The target is immunity protein 22 of a polymorphic toxin system from Burkholderiaceae.

Target sequence: MGHMHKDLKVSAWIGKFSGAHDLIHYVETGYDPSGNSTNQFWSEIGISWFDDDFREASILSSGNDTLADELQEFSYGETFADELFRRLTQMRQPGMDGLILLYDFDYPNVGGQRLRSRVAFVGTFDYRK

Starting minibinder: NESLDTVGVVIEGSIEEILKKYDEIVERVKELVKDEEFKKKFGEIEDLRVQLVLKFGGSGEIRITAKVKKDLELKEMVKEIIRELVEEILNR

This is the structural model for those sequences.
């Protein structure tokens, strides 16, 4: 069994990225010259693996004018976007436009995020299918 | 303001192919909405947004949203024109 199923929880991170290419390289699994798997996001948040079939990510528009609408467009977003929006407006700094979501995952119970991460943990939210 | 409506176009594809064409898609959609013949028929397009989203299953989406004249027929024509442009770029 891969990651433990944690029914109807979604965990969110926000960070600064120079654009979609930068975000994608950060979250994708790659391989070094020796053939070992690498994933910057997993390493920085202190996990060894996650099923990317349950990950969504995007570069959000700057500012808050369209933020609530953008959040609702993620899978099941209409059920958690309001709380995520509130958390983001409390902690988002200029340029924090890269959002990463891990579905069916409760990060605060896992722990281990590195102090020098490109992303800040926003929170874990209940969602509905 | 009551004269504008939101349109949205979503096109799914592989992340690799979308990423290769993303900058071109953004540029071409911006050029489309500024084209004089396009503006004569559909009016000024407001709040244009082009977004790449990593989705479930390792796929990607390009989402294009904008505000256009509140007219059902024109709205659907704008959606079709944008979709055709983006699909042409992705399939080259």
């Amino acid at each position: 069994m891969g990651h433990m199923h944690k029914d109807l929880k979604v965990s969110a991170w926000i960070g600064k990225f120079s654009g979609a290419h930068d975000l994608i390289h950060y979250v994708e699994t790659g391989y070094d010259p020796s053939g070992n798997s690498t994933n910057q996001f997993w390493s920085e948040i202190g996990i060894s693996w996650f099923d990317d079939d349950f990950r969504e990510a995007s570069i959000l528009s700057s500012g808050n004018d369209t933020l609530a609408d953008e959040l609702q467009e993620f899978s099941y977003g209409e059920t958690f976007a309001d709380e995520l929006f509130r958390r983001l407006t409390q902690m988002r700094q200029p340029g924090m436009d890269g959002l990463i979501l891990l579905y069916d995952f409760d990060y605060p119970n896992v722990g281990g995020q590195r102090l020098r991460s490109r992303v800040a943990f926003v929170g874990t939210f209940d969602y509905r299918k | 303001n009551e004269s504008l409506d939101t349109v949205g176009v979503v096109i799914e594809g592989s992340i690799e192919e979308i990423l290769k064409k993303y900058d071109e898609i953004v540029e071409r959609v911006k050029e489309l909405v500024k084209d004089e013949e396009f503006k004569k028929k559909f009016g000024e397009i407001e709040d244009l947004r082009v977004q790449l989203v990593l989705k479930f299953g390792g796929s990607g989406e390009i989402r294009i949203t904008a505000k256009v004249k509140k007219d059902l027929e024109l709205k659907e024509m704008v959606k079709e024109i944008i979709r055709e442009l983006v699909e042409e770029i992705l399939n080259r």

All structures and binding effects here are computed predictions, not experimental findings.

Does L19E/L54K/K55R/R63K hold the target more firmly than the starting design? No, it is predicted to bind far less firmly. Originally, binder Leu19 and Leu54 both rest against target Ile24, while binder Lys55 and Arg63 form salt bridges with target Glu56 and Glu73. The variant has no reliable placement on the target. Putting charges on a nonpolar patch is a plausible cause, but the swaps cannot be judged separately.

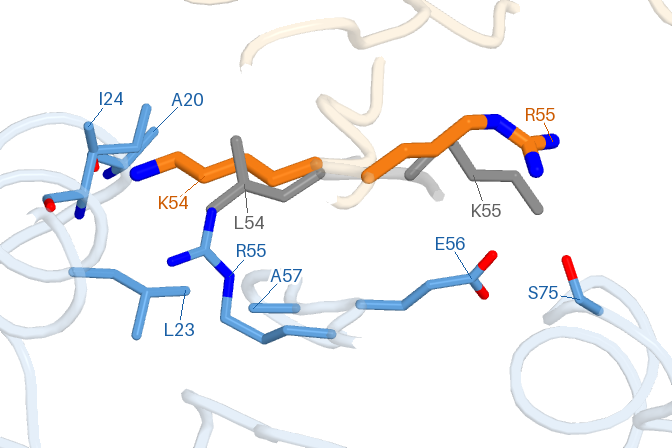
K55R and L54K are overlaid on the earlier pose, with old side chains gray, new ones orange, and target residues, including Ile24, Glu56 and Ala57, blue. Here and below, any dashes link polar atoms that lie close in one sampled model; some don't hold up in repeat predictions, and the text doesn't count them.

Would R63H compromise the binder's hold? Unlikely; the predicted hold tightens greatly, and this becomes the working design. On the binder's third strand, Arg63 meets target Glu73 with a salt bridge and a hydrogen bond to its backbone. Histidine gives up the salt bridge but still touches and hydrogen-bonds to Glu73, and binder Phe56 gains contact with target Asp53 and Arg55. A compact ring may fit here better than a long, flexible chain.

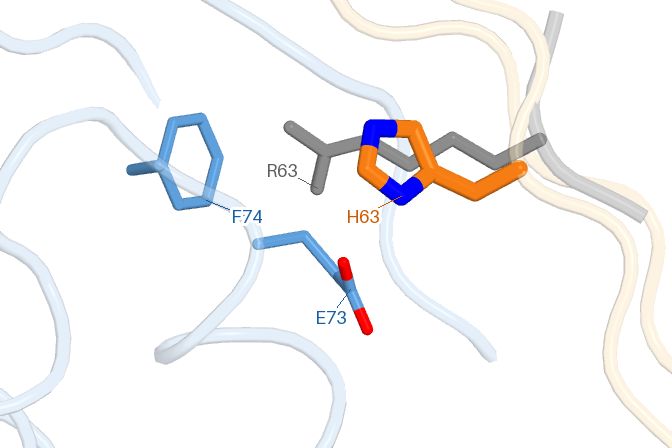
R63H is shown beside target Glu73 and Phe74.

Is H63K worth pursuing? No, its predicted binding is far worse. Lysine restores a salt bridge to target Glu73 in place of histidine's hydrogen bond. That sounds attractive, but exposed charge pairs compete with water, and shape may matter more than charge at this spot.

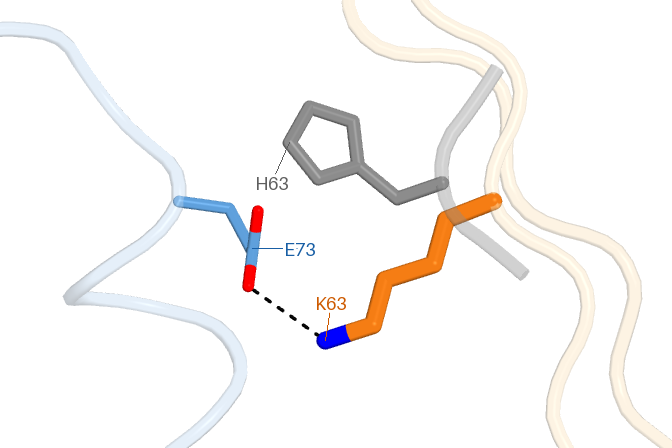
H63K is shown next to target Glu73.

What's the likely effect of R49Y/K55E/F56N/G57L? A large predicted loss in binding, with no dependable bound structure. In the working design, binder Arg49 touches target Glu70, binder Lys55 pairs with target Glu56, and binder Phe56 lies across a patch including target Phe54 and Tyr103. The backbone of binder Gly57 hydrogen-bonds to that of target Asp52. Reversing a charge, removing a ring or restricting the glycine loop could each hurt.

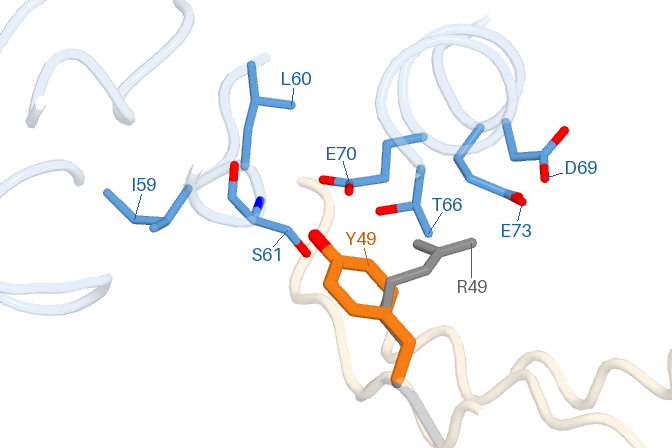
R49Y is laid onto the earlier pose near target Thr66, Asp69, Glu70 and Glu73.

Does R49F leave the target more firmly bound? Yes, the model predicts firmer binding, and Phe49 joins His63 in the working design. At this position on the binder's second strand, arginine touches only target Glu70, whereas phenylalanine spreads over Thr66, Asp69, Glu70 and Glu73. Binder Asp47 also meets target Thr66, and binder Lys67 gains a salt bridge to target Asp69. Even acidic side chains have carbon stems, and covering them may be the ring's advantage.

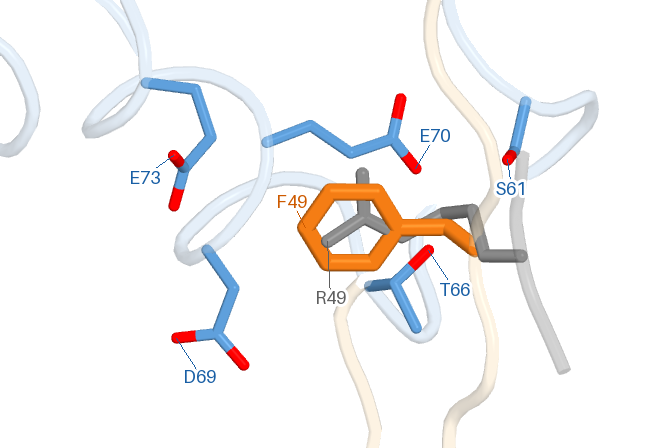
R49F is shown among target Thr66, Asp69, Glu70 and Glu73.

Would L52S/V53Y/L54Q/F56Y weaken the hold? Yes, severely, according to the prediction, which finds no convincing docked arrangement. Before the swaps, the backbones of binder Leu52 and Leu54 hydrogen-bond to target Ser58 and Ala57, while binder Val53 touches target Phe74. Backbone bonds can in principle survive a swap, but polar replacements for the leucines and bulkier groups at 53 and 56 may keep this strand from seating.

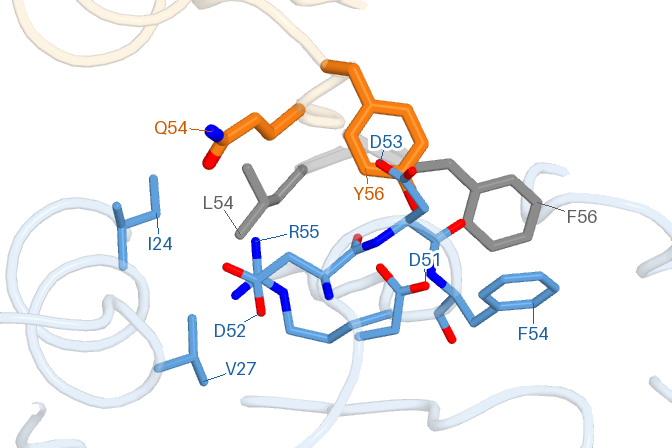
F56Y and L54Q are superimposed on the earlier pose near target Ile24, Asp53, Phe54 and Arg55.

Is H63R worth pursuing with Phe49 in place? No, it is computed to bind much worse. Arginine still leans on target Glu73 but lacks histidine's hydrogen bond, and the binder's first helix changes its contacts, with its Ile15 leaving target Ile24. Histidine is thus favored over arginine with either Arg49 or Phe49 in the binder.

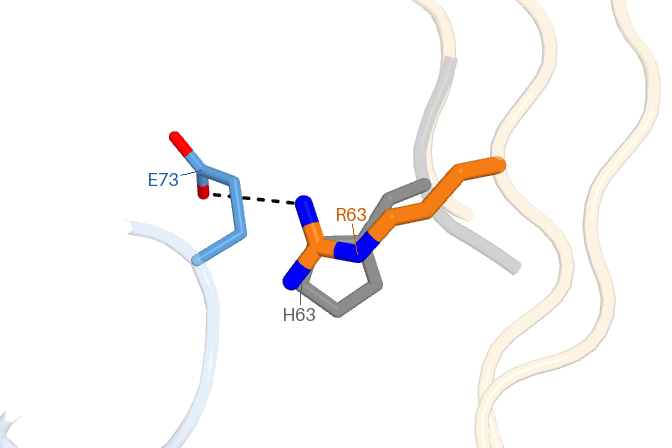
H63R is shown alongside target Glu73.

What should we expect from D47T? A large drop in predicted binding. Asp47 sits in a binder loop against target Thr66, and with threonine there the complex cannot be placed reliably. A branched side chain might disturb the loop, but this modest contact does not explain so large a loss.

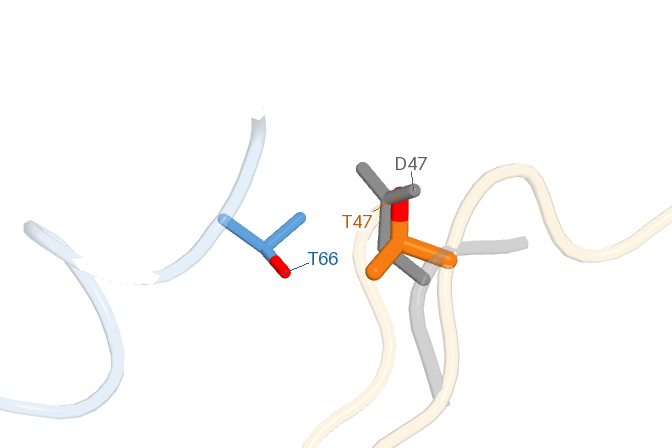
D47T is shown with target Thr66.

Does L19R give a firmer grip than the working design? No, the predicted grip is far weaker. Leu19, on the binder's first helix, nestles against target Ala20, His21 and Ile24. Arginine reaches instead for a salt bridge with target Glu28, and binder Ile15 loses target Ile24 too. The new charge pair apparently cannot repay the lost nonpolar packing.

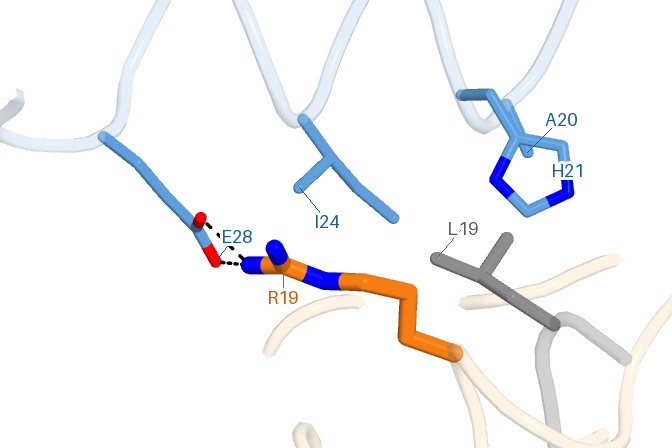
L19R is shown near target Ala20, His21, Ile24 and Glu28.

Would F49K/Q51N/K55W/F56W loosen the binder's hold? Yes, the modelled hold is far looser, and no trustworthy pose emerges. The swaps remove the binder's Phe49 ring, shorten its Gln51, which hydrogen-bonds to target Ser58, and take away the charge that pairs with target Glu56. Neighboring tryptophans may also crowd the strand's end, though no single swap can be blamed.

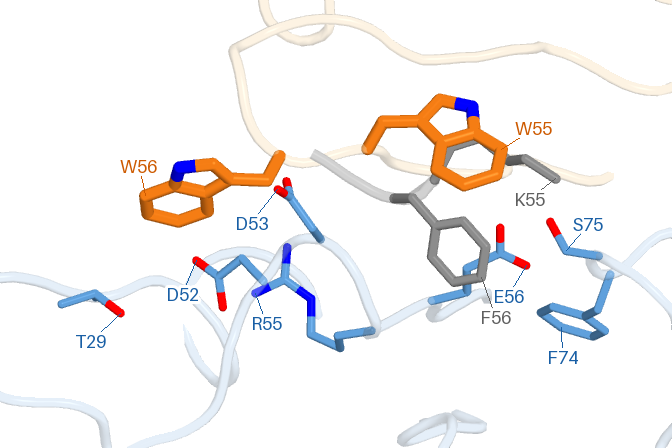
F56W and K55W are overlaid on the earlier pose near target Asp53, Arg55, Glu56 and Ser75.

Is I15E/D47N/L52N/G57R a variant to pursue? No, it is predicted to bind far worse, with no settled position on the target. In the working design, binder Ile15 and Asp47 touch target Ile24 and Thr66, while binder Leu52 and Gly57 supply backbone hydrogen bonds. Making two nonpolar positions polar, or losing a flexible glycine, could unsettle either the interface or the fold.

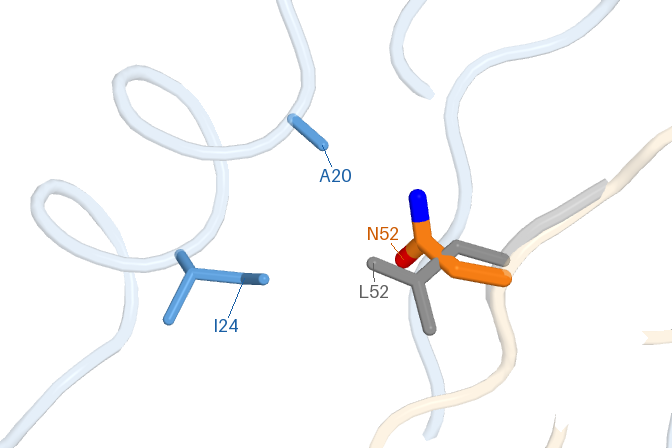
L52N is laid onto the earlier pose beside target Ala20 and Ile24.

What's the likely result of F42L/F49E/F56Y/H63R? A steep loss in predicted binding, with the bound arrangement left uncertain. Binder Phe42, on the second helix, has no steady target contact to lose. F49E, however, brings a negative charge toward target Asp69, Glu70 and Glu73, F56Y adds a hydroxyl to a well-surrounded ring, and H63R is already unfavorable alone.

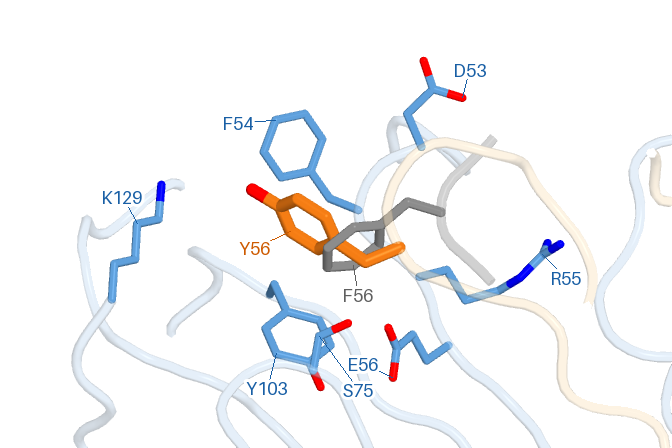
F56Y is shown among target Asp53, Phe54, Glu56, Ser75 and Tyr103.

Does G58L leave the target held more tightly? No, much less tightly in the model. Gly58, in a binder loop, only grazes target Arg55, and leucine finds no lasting contact of its own. Meanwhile, binder Phe56 loses target Phe54, Arg55 and Glu56, although binder Leu54 gains some packing. Glycine may permit a turn that keeps the nearby ring seated.

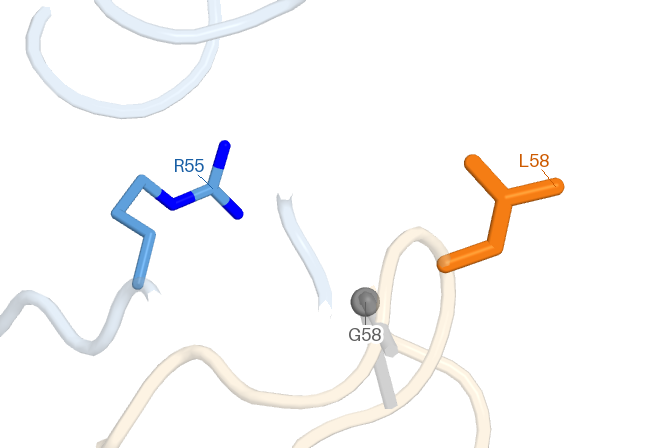
G58L is shown near target Arg55.

Would K55H compromise binding? Yes, the predicted penalty is large. Binder Lys55 lies along target Glu56, forms a salt bridge with it and hydrogen-bonds to target Ser75. Histidine manages only a hydrogen bond to Glu56. Unlike binder position 63, this site seems to need lysine's reach and charge.

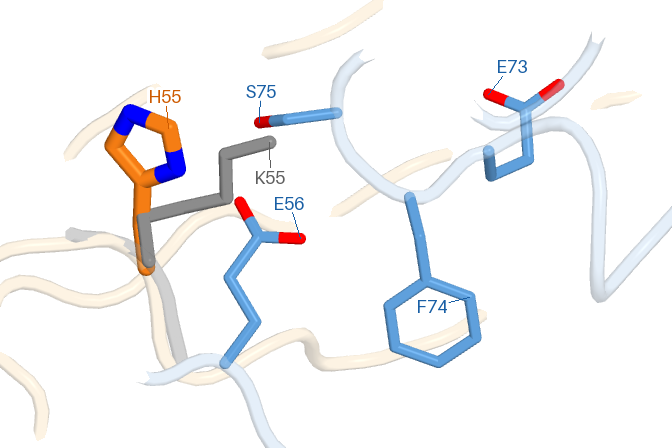
K55H is shown with target Glu56, Glu73, Phe74 and Ser75.

Is F49E/Q51E/K55R/H63R worth taking forward? No, computed binding is far worse, and the model cannot dock it with confidence. Binder Phe49 and Gln51 both touch target Glu70, so two glutamates there would probably be repelled. With the unfavorable H63R also present, the variant says little about arginine at 55.

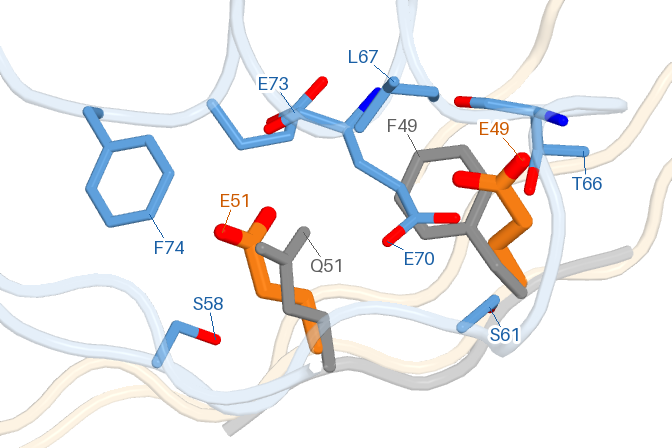
F49E and Q51E are superimposed on the earlier pose near target Ser58, Thr66, Glu70 and Glu73.

What does L54K do on its own? It sharply reduces predicted binding and leaves no reliable pose. Binder Leu54 rests against target Arg55 and Ala57 and pairs its backbone with Ala57. Lysine would put a positive charge in a sheltered spot beside that arginine, which may disrupt the strand pairing. This swap could be enough to account for the first variant's loss, though the surrounding design differs.

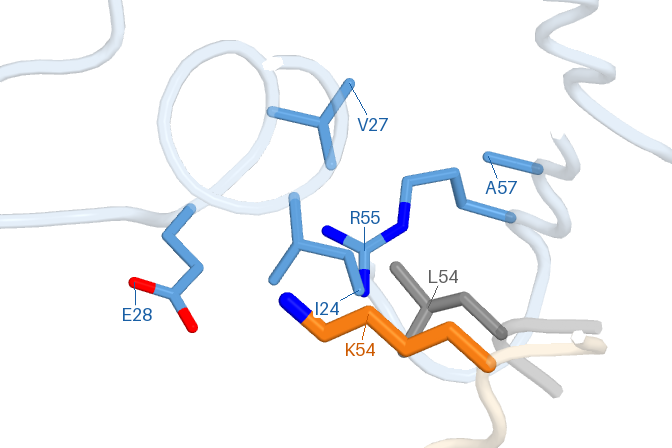
L54K is overlaid on the earlier pose near target Ile24, Val27, Arg55 and Ala57.

Does L52R secure the target more firmly? No, the predicted hold is far weaker, and the binder's placement becomes uncertain. Binder Leu52 makes a backbone hydrogen bond to target Ser58, and in the starting design it also touches target Ile24. A long, charged side chain probably fits poorly near that nonpolar surface.

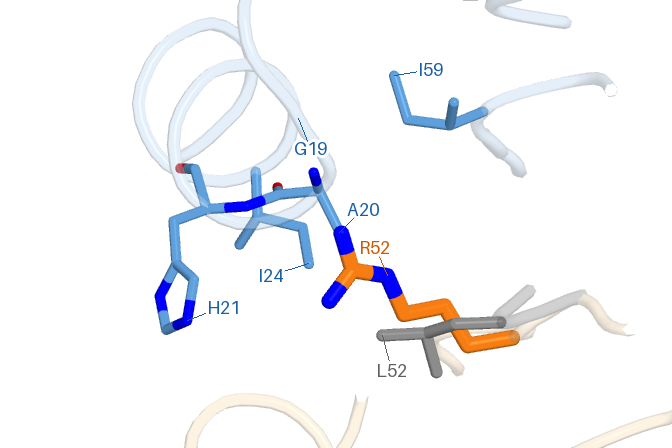
L52R is laid onto the earlier pose near target Ala20, His21, Ile24 and Ile59.

Would D47N/V53I/T65V/A66G compromise the hold? Unlikely; it is predicted to tighten, and all four swaps enter the working design. Where binder Val53 touches only target Phe74, the larger isoleucine also reaches Glu56 and Glu73. On the binder's third strand, Val65 settles against target Glu73, which threonine only brushes, and binder Gln51 gains a hydrogen bond to the backbone of target Glu70. Binder Asn47 just skims target Thr66, and binder position 66 has no steady contact before or after. Fuller packing is a reasonable explanation, but none of these swaps is tested alone.

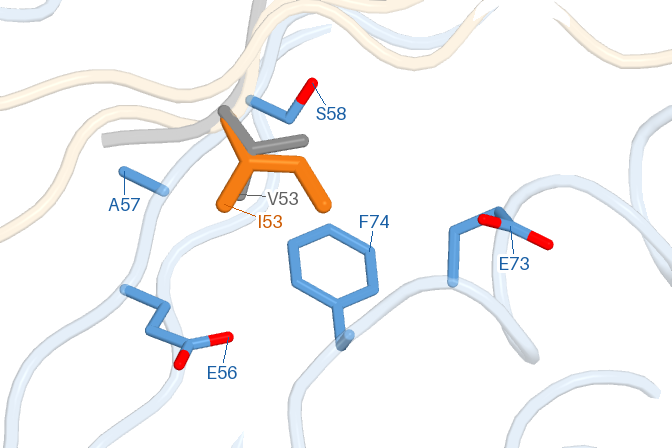
V53I is shown among target Glu56, Ser58, Glu73 and Phe74.

The best design overall carries D47N/R49F/V53I/R63H/T65V/A66G. It is predicted to bind far better than the start, with a confidently modelled interface.

Final sequence: NESLDTVGVVIEGSIEEILKKYDEIVERVKELVKDEEFKKKFGEIENLFVQLILKFGGSGEIHIVGKVKKDLELKEMVKEIIRELVEEILNR

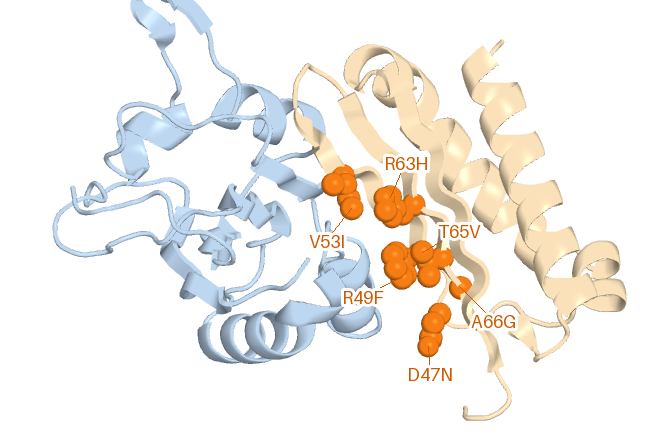
The final complex shows the target in pale blue and the binder in pale orange, with side chains that differ from the start as orange spheres.

For this target, the predictions favor a binder strand whose backbone bonds to target Ala57 and Ser58, supported by nonpolar side chains. On the binder, that means leucines at 19, 52 and 54, near the target helix bearing His21 and Ile24. They also favor binder Lys55 for its salt bridge to target Glu56, and a glycine at 58 in the following loop. Binder Phe56 stays in every improved design, though it is never swapped alone.

Along the target's acidic stretch of Asp69, Glu70 and Glu73, the predictions prefer close fit to opposite charge: a phenylalanine ring at binder position 49 and a hydrogen-bonding histidine at 63, with Ile53 and Val65 adding packing as part of a favorable group of swaps. They argue against charged replacements for the three leucines, lysine or arginine at 63, histidine at 55, threonine at 47, leucine at 58 and, less directly, glutamates facing the target's own acidic residues.